# A minibinder against a Pseudomonas carbohydrate-binding module protein

The target was the glycosyl hydrolase family 98 putative carbohydrate-binding module domain-containing protein from an unclassified Pseudomonas, possibly just one domain of it.

Target sequence: MNTKLIDETTFDEEEWNGWYADSAYPMEIVKQGSRYYAQPGPTSPSAIAVLTKHFSLKHGEEHLFQLRYKATVDAWYTLYFDQRTLTSVELKKTSEATISVPFKLVESEGGPGSLRIQIQPPPDSRNDAVAIDTLYLAAVSR

Starting binder: MSLAEEFKRLYEEAKEEFKKDKSPQVKAFLDFNGKQFRDYVDSDEDLRALIQKLAFFIRKYRESQ

Folding the sequences together gives this model.
């Protein structure tokens, strides 16, 4: 089994690497110690983290998307390719964890499209309740 | 009951559960989840995912009271 890196984003140096926020839910990058995190910004009306990046991926190939994060509350993580839900799961409160989502695109989804991350903590959460350390996308082959 | 009717029932339950909290964050939460139902549901699996998410938040809110 081989993985071929497509994209890795660590937010180092406050670099978004093509990820962008929904304008309704502004995001920021903060440095904590030696690490950088993407999280909802102080002016955001909610602690909902939404990030999108465009990719051109091949249908039929297996892909792996990984989210490395920390959270002070349990939250809900949804990953979309265009309009299709790739995963929708609880994220547990943690000082650090990685969650992995394997997926394949159907024929109609091959070529230009987008991955969109949505992380939603409970409605009374602080805007720094969930922070994203790394986003990773690879193709998996045999 | 259809999955769309189940989502709508849970959405109304969330509104009732959260109504004592008038914060902008609760409003943004409800608006966001309502928009997801309108904009991103193409299949029964998408709708089940939204239902599970909404049930999770209702439970978490109750536990925090």
């Amino acid at each position: 089994m081989n993985t071929k890196l497509i994209d890795e984003t660590t937010f180092d140096e406050e670099e978004w690497n093509g990820w962008y926020a929904d304008s309704a839910y502004p995001m920021e990058i903060v440095k904590q110690g030696s690490r950088y995190y993407a999280q909802p910004g102080p002016t955001s009306p909610s602690a909902i983290a939404v990030l999108t990046k465009h990719f051109s991926l091949k249908h039929g190939e297996e892909h792996l998307f990984q989210l490395r994060y920390k959270a002070t509350v349990d939250a809900w993580y949804t990953l979309y390719f265009d309009q299709r839900t790739l995963t929708s799961v609880e994220l547990k409160k943690t000082s650090e964890a990685t969650i992995s989502v394997p997926f394949k695109l159907v024929e109609s989804e091959g070529g230009p499209g987008s991955l969109r991350i949505q992380i939603q903590p409970p409605p009374d959460s602080r805007n720094d309740a969930v922070a994203i350390d790394t986003l990773y996308l690879a193709a998996v082959s045999r | 009951m259809s999955l769309a009717e189940e989502f709508k029932r849970l959405y109304e339950e969330a509104k009732e559960e959260f109504k004592k909290d008038k914060s902008p964050q609760v409003k943004a939460f409800l608006d966001f989840n309502g928009k997801q139902f309108r904009d991103y549901v193409d299949s029964d699996e998408d709708l089940r995912a939204l239902i599970q998410k909404l049930a999770f938040f209702i439970r978490k809110y109750r536990e925090s009271q």

All structures and effects described here were computed rather than measured, and real binding may differ.

## 1. Position 52, phenylalanine

Phenylalanine in place of Gln52, in the binder's third helix, was predicted to be neutral. The glutamine packed against the target's Trp76, and the ring did the same without finding another partner. The starting design remained the parent sequence.

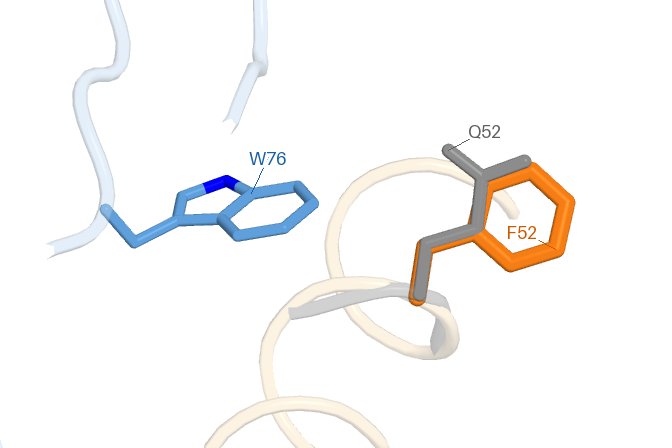
Phenylalanine in place of binder Gln52 beside the target's Trp76, with the old side chain gray, the new one orange and target residues blue. Only one of the repeated predictions is pictured each time, with dashes for its possible hydrogen bonds; the description keeps to bonds found in a majority of the models.

## 2. Position 52, glutamate

With glutamate in place of Gln52, predicted affinity was essentially unchanged, and the substitution was not kept. Packing on the target's Trp76 persisted, and the binder's Tyr40 gained a hydrogen bond to target Arg116. An amide, a ring and an acid had fared alike, suggesting a tolerant position.

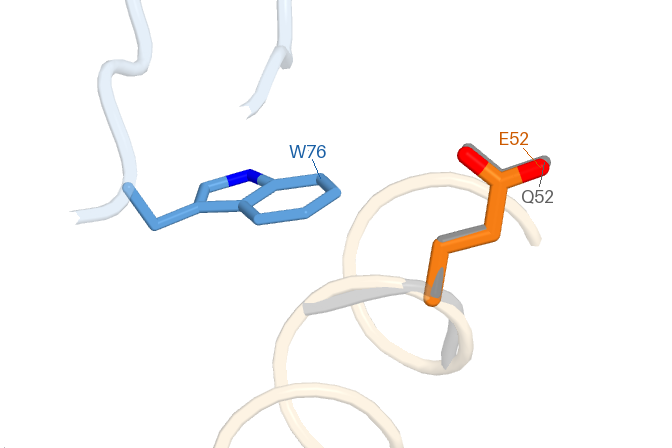
Glutamate in place of binder Gln52, with the target's Trp76.

## 3. Position 57, tyrosine

Tyrosine in place of Phe57, also in helix 3, underperformed the parent sequence in silico. The ring still lay against the target's Trp76, Gln120, Pro121 and Pro122, and it added hydrogen bonding to the backbone and side chain of Gln120. Burying a hydroxyl means stripping away its water, and the new bonds may not have repaid that cost.

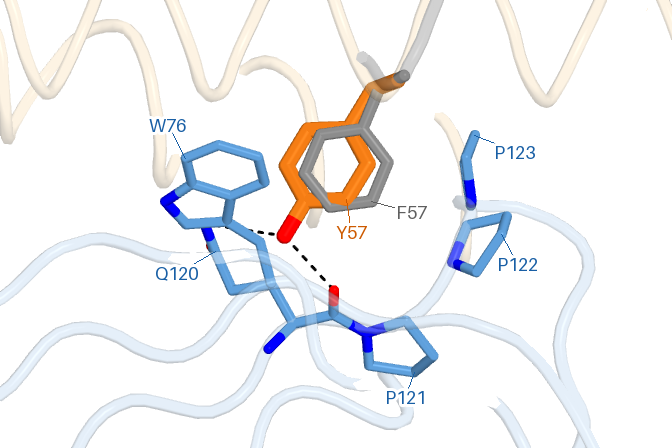
Tyrosine in place of binder Phe57, among the target's Trp76, Gln120 and Pro121 to Pro123.

## 4. Position 32, alanine

Alanine in place of Phe32, in helix 2, was predicted to be strongly deleterious. The phenylalanine had covered the target's Tyr25, Ile48, Val50, Gln118 and Gln120, whereas the methyl group held no stable contact. The binder's Phe18, Gln36 and Tyr40 also lost interactions, so the ring probably helped seat the whole binder.

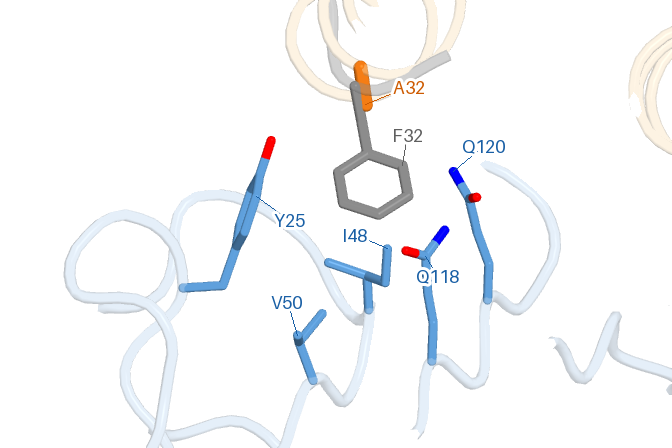
Alanine in place of binder Phe32, facing the target's Tyr25, Ile48, Val50, Gln118 and Gln120.

## 5. Position 60, histidine

Predicted affinity decreased with histidine in place of Lys60, late in helix 3. The lysine had formed a salt bridge with the target's Asp74. Histidine, shorter and mostly uncharged, rested on target Pro122 instead, and the binder's Phe18 came off target Pro123. Losing the charge pair was a plausible cause.

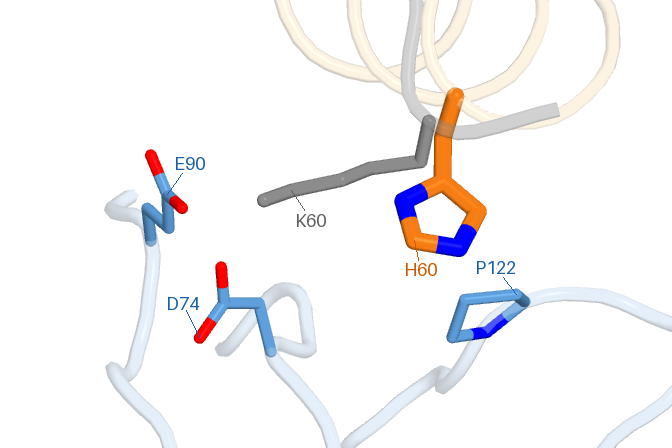
Histidine in place of binder Lys60, near the target's Asp74, Glu90 and Pro122.

## 6. Position 29, tyrosine

Tyrosine in place of Phe29, in helix 2, outperformed the parent sequence in silico. The phenylalanine had packed on the target's Gln120 and Pro123, and tyrosine extended that coverage to Ile48 and Pro122. The binder's Lys60 and Tyr61 settled onto target Pro122 and Pro123, respectively, while its Phe57 left Pro121 and Pro122. Aromatic rings pack well against proline, and the rearranged fit around this target loop probably accounted for the gain. This mutant became the parent sequence.

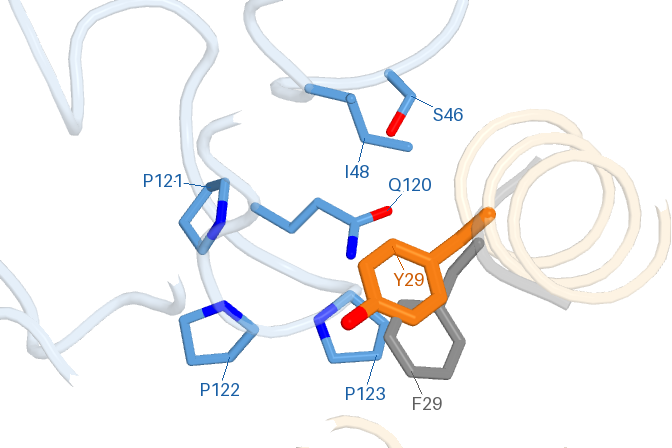
Tyrosine in place of binder Phe29, with the target's Ser46, Ile48 and Gln120 to Pro123.

## 7. Position 26, serine

The mutant with serine in place of Val26, in helix 2, scored below the new parent sequence. Both side chains only grazed the target's Pro123, so the contacts did not explain the decline.

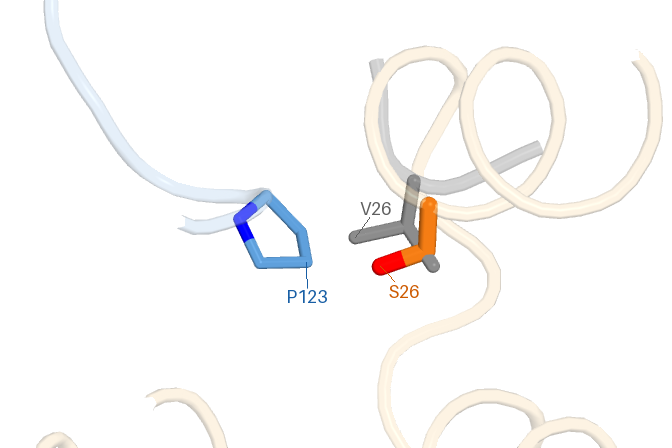
Serine in place of binder Val26, near the target's Pro123.

## 8. Position 61, phenylalanine

Phenylalanine in place of Tyr61, toward the end of helix 3, was predicted to be deleterious. The tyrosine had packed on the target's Pro123, but without the hydroxyl the ring made no lasting contact. The extra reach or polarity of tyrosine seemed to matter here.

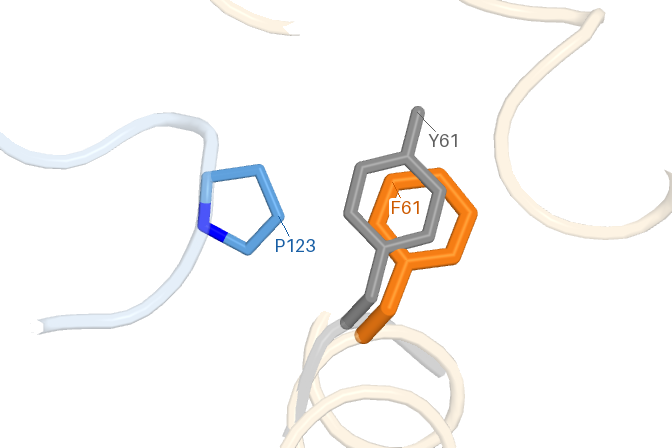
Phenylalanine in place of binder Tyr61, with the target's Pro123.

## 9. Position 32, leucine

Leucine in place of Phe32 lowered predicted affinity. It retained the target's Ile48, Gln118 and Gln120 but no longer reached Tyr25 or Val50. The binder's Ala28 also left target Pro45, and new packing by binder Pro24 and Gln25 did not make up the difference. The penalty was milder than with alanine, consistent with a patch that rewarded fuller coverage.

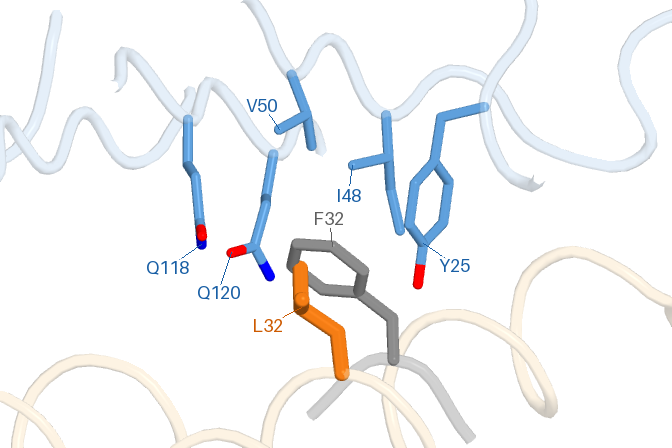
Leucine in place of binder Phe32, facing the target's Tyr25, Ile48, Val50, Gln118 and Gln120.

## 10. Position 60, tryptophan

Tryptophan in place of Lys60 scored far below the parent sequence. The indole packed on the target's Pro122 and Pro123, but, as with histidine, the salt bridge to Asp74 disappeared. The binder's Phe57 regained target Pro121 and Pro122, while its Tyr29 lost Ile48 and its Tyr61 lost Pro123. The bulky ring apparently disturbed its neighbors as well as removing the charge.

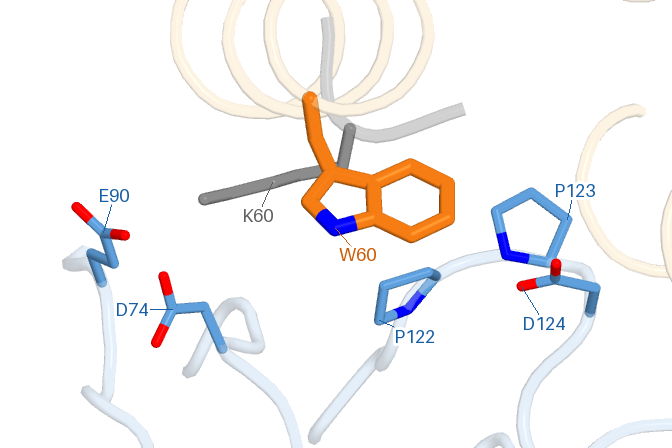
Tryptophan in place of binder Lys60, near the target's Asp74, Glu90 and Pro122 to Asp124.

## 11. Position 50, glutamate

With glutamate in place of Leu50, in helix 3, the binder underperformed in silico. Either residue merely brushed the target's Tyr80, leaving no clear explanation at the interface. A charge may have been unwelcome in the binder's own helical packing.

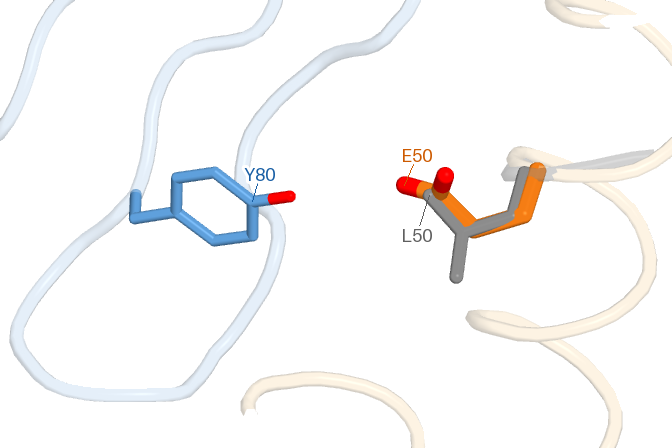
Glutamate in place of binder Leu50, near the target's Tyr80.

## 12. Position 18, tyrosine

Tyrosine in place of Phe18, in helix 1, decreased predicted affinity. Phenylalanine had packed on the target's Pro123, while tyrosine had no consistent partner on the target. The hydroxyl may have pushed the ring out of position.

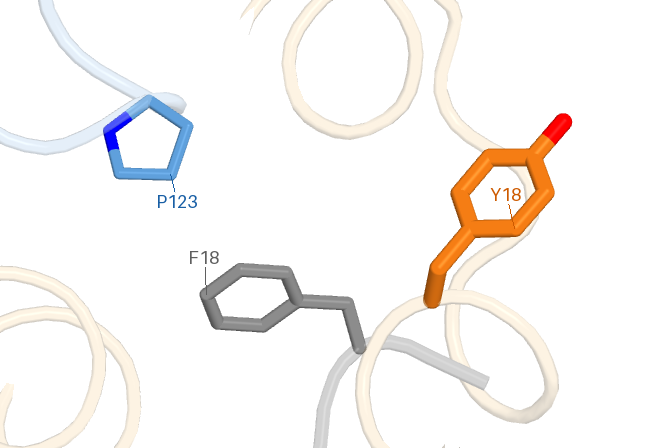
Tyrosine in place of binder Phe18, with the target's Pro123.

## 13. Position 32, alanine

Alanine in place of Phe32, now alongside binder Tyr29, was predicted to be severely deleterious. No reliable binding arrangement emerged, so individual contacts could not be read. Tyr29 evidently could not compensate for removing the ring from the target's patch around Tyr25, Ile48 and Val50.

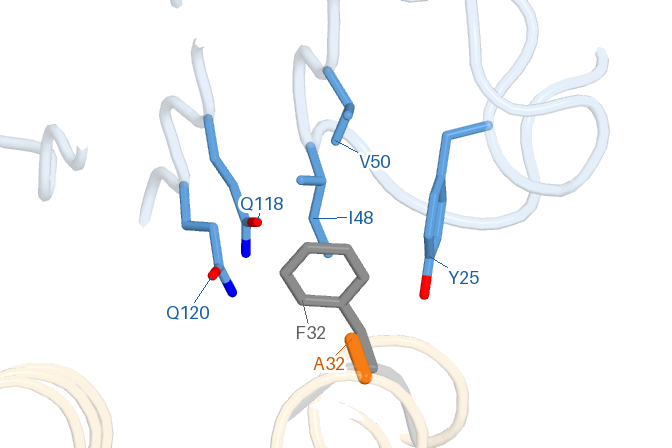
Alanine in place of binder Phe32, with the target's Tyr25, Ile48, Val50, Gln118 and Gln120.

## 14. Position 57, lysine

Predicted affinity fell sharply with lysine in place of Phe57. The ring had packed against the target's Trp76 and Gln120, and the mutant could not be placed on the target with confidence. Together with the tyrosine result, this suggested that the position preferred a nonpolar ring and tolerated a charge even less than a hydroxyl.

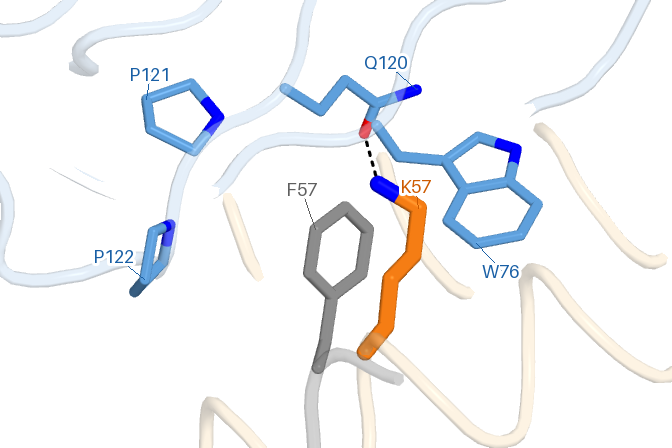
Lysine in place of binder Phe57, with the target's Trp76, Gln120, Pro121 and Pro122.

## 15. Position 28, leucine

Leucine in place of Ala28, in helix 2, scored below the parent sequence. Alanine had packed on the target's Pro45 and hydrogen-bonded through its own backbone to target Tyr25. Leucine kept the packing but lost the bond, and the binder's Tyr61 slipped off target Pro123. The larger side chain probably prevented the helix from approaching as closely.

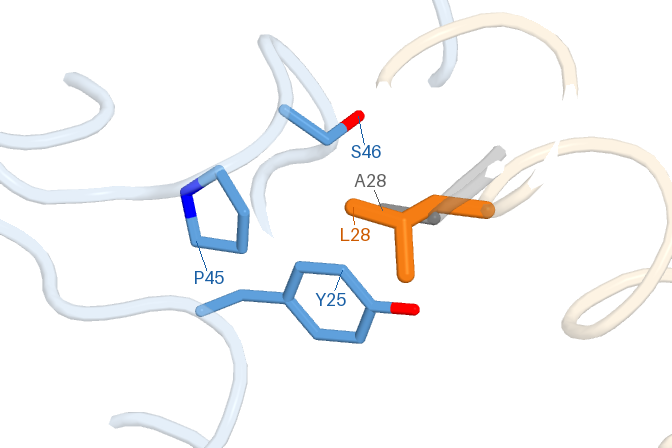
Leucine in place of binder Ala28, near the target's Tyr25, Pro45 and Ser46.

## 16. Position 53, glutamine

Glutamine in place of Lys53, in helix 3, increased predicted affinity by a wide margin. The lysine had only packed on the target's Trp76 and Gln120. Glutamine stayed on Trp76, hydrogen-bonded to target Thr78 and Gln118, and bonded through its own backbone to Gln120. The binder's Gln52 also gained a hydrogen bond to target Ser88. An amide can both donate and accept hydrogen bonds, which probably suited these uncharged polar residues better than lysine's charge. This substitution was kept.

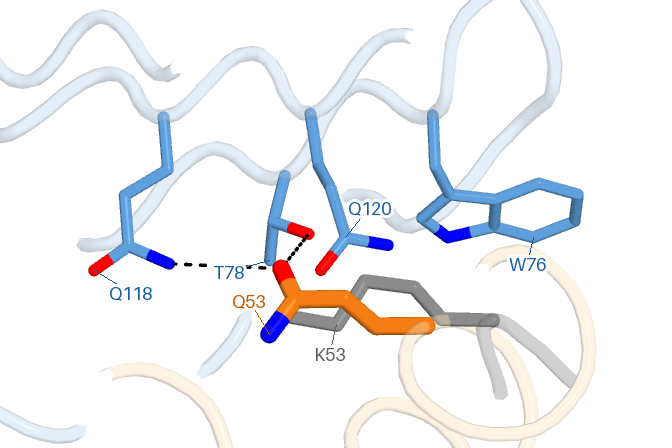
Glutamine in place of binder Lys53, among the target's Trp76, Thr78, Gln118 and Gln120.

## What the target wants from a binder

The best design carried tyrosine in place of Phe29 and glutamine in place of Lys53. It far outperformed the starting binder in silico, and its interface was predicted with confidence.

Final binder: MSLAEEFKRLYEEAKEEFKKDKSPQVKAYLDFNGKQFRDYVDSDEDLRALIQQLAFFIRKYRESQ

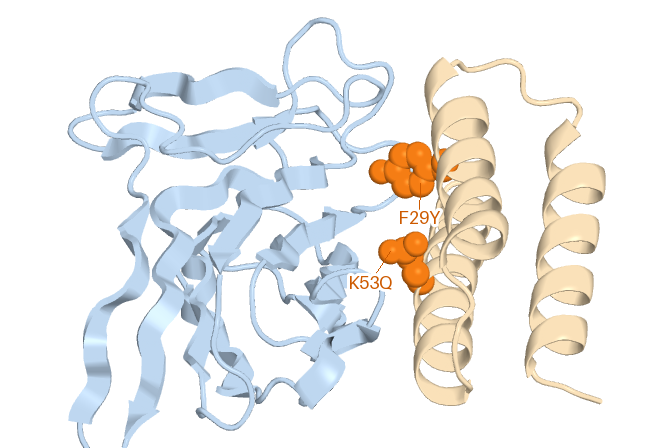
The final complex, with the target pale blue, the binder pale orange and the side chains that differ from the start as orange spheres.

On binder helix 2, the predictions favored a full phenylalanine ring at position 32 over the target's Tyr25, Ile48 and Val50, and a small residue at 28 beside target Pro45. At 29 they favored tyrosine, which in the final model hydrogen-bonded to the backbone of target Pro121 and Pro122.

On helix 3, they favored glutamine at 53 for the target's Thr78 and Gln118, phenylalanine at 57 and tyrosine at 61, with both rings finishing on target Pro123. Lysine was preferred to rings at 60, although its salt bridge to target Asp74 was absent from the final model, so charge may not be the whole reason. Position 52 was permissive. The binder's Asn33, Gln36, Tyr40, Asp46, Ala49 and Phe56 also met the target but were never varied.

The predictions argued against shrinking binder position 32, enlarging 28, putting a ring at 60 or adding polarity at 18, 26, 50 or 57. Added hydrogen bonds were no guarantee of improvement, and the same hydroxyl that was favored at 29 and 61 was disfavored at 18 and 57.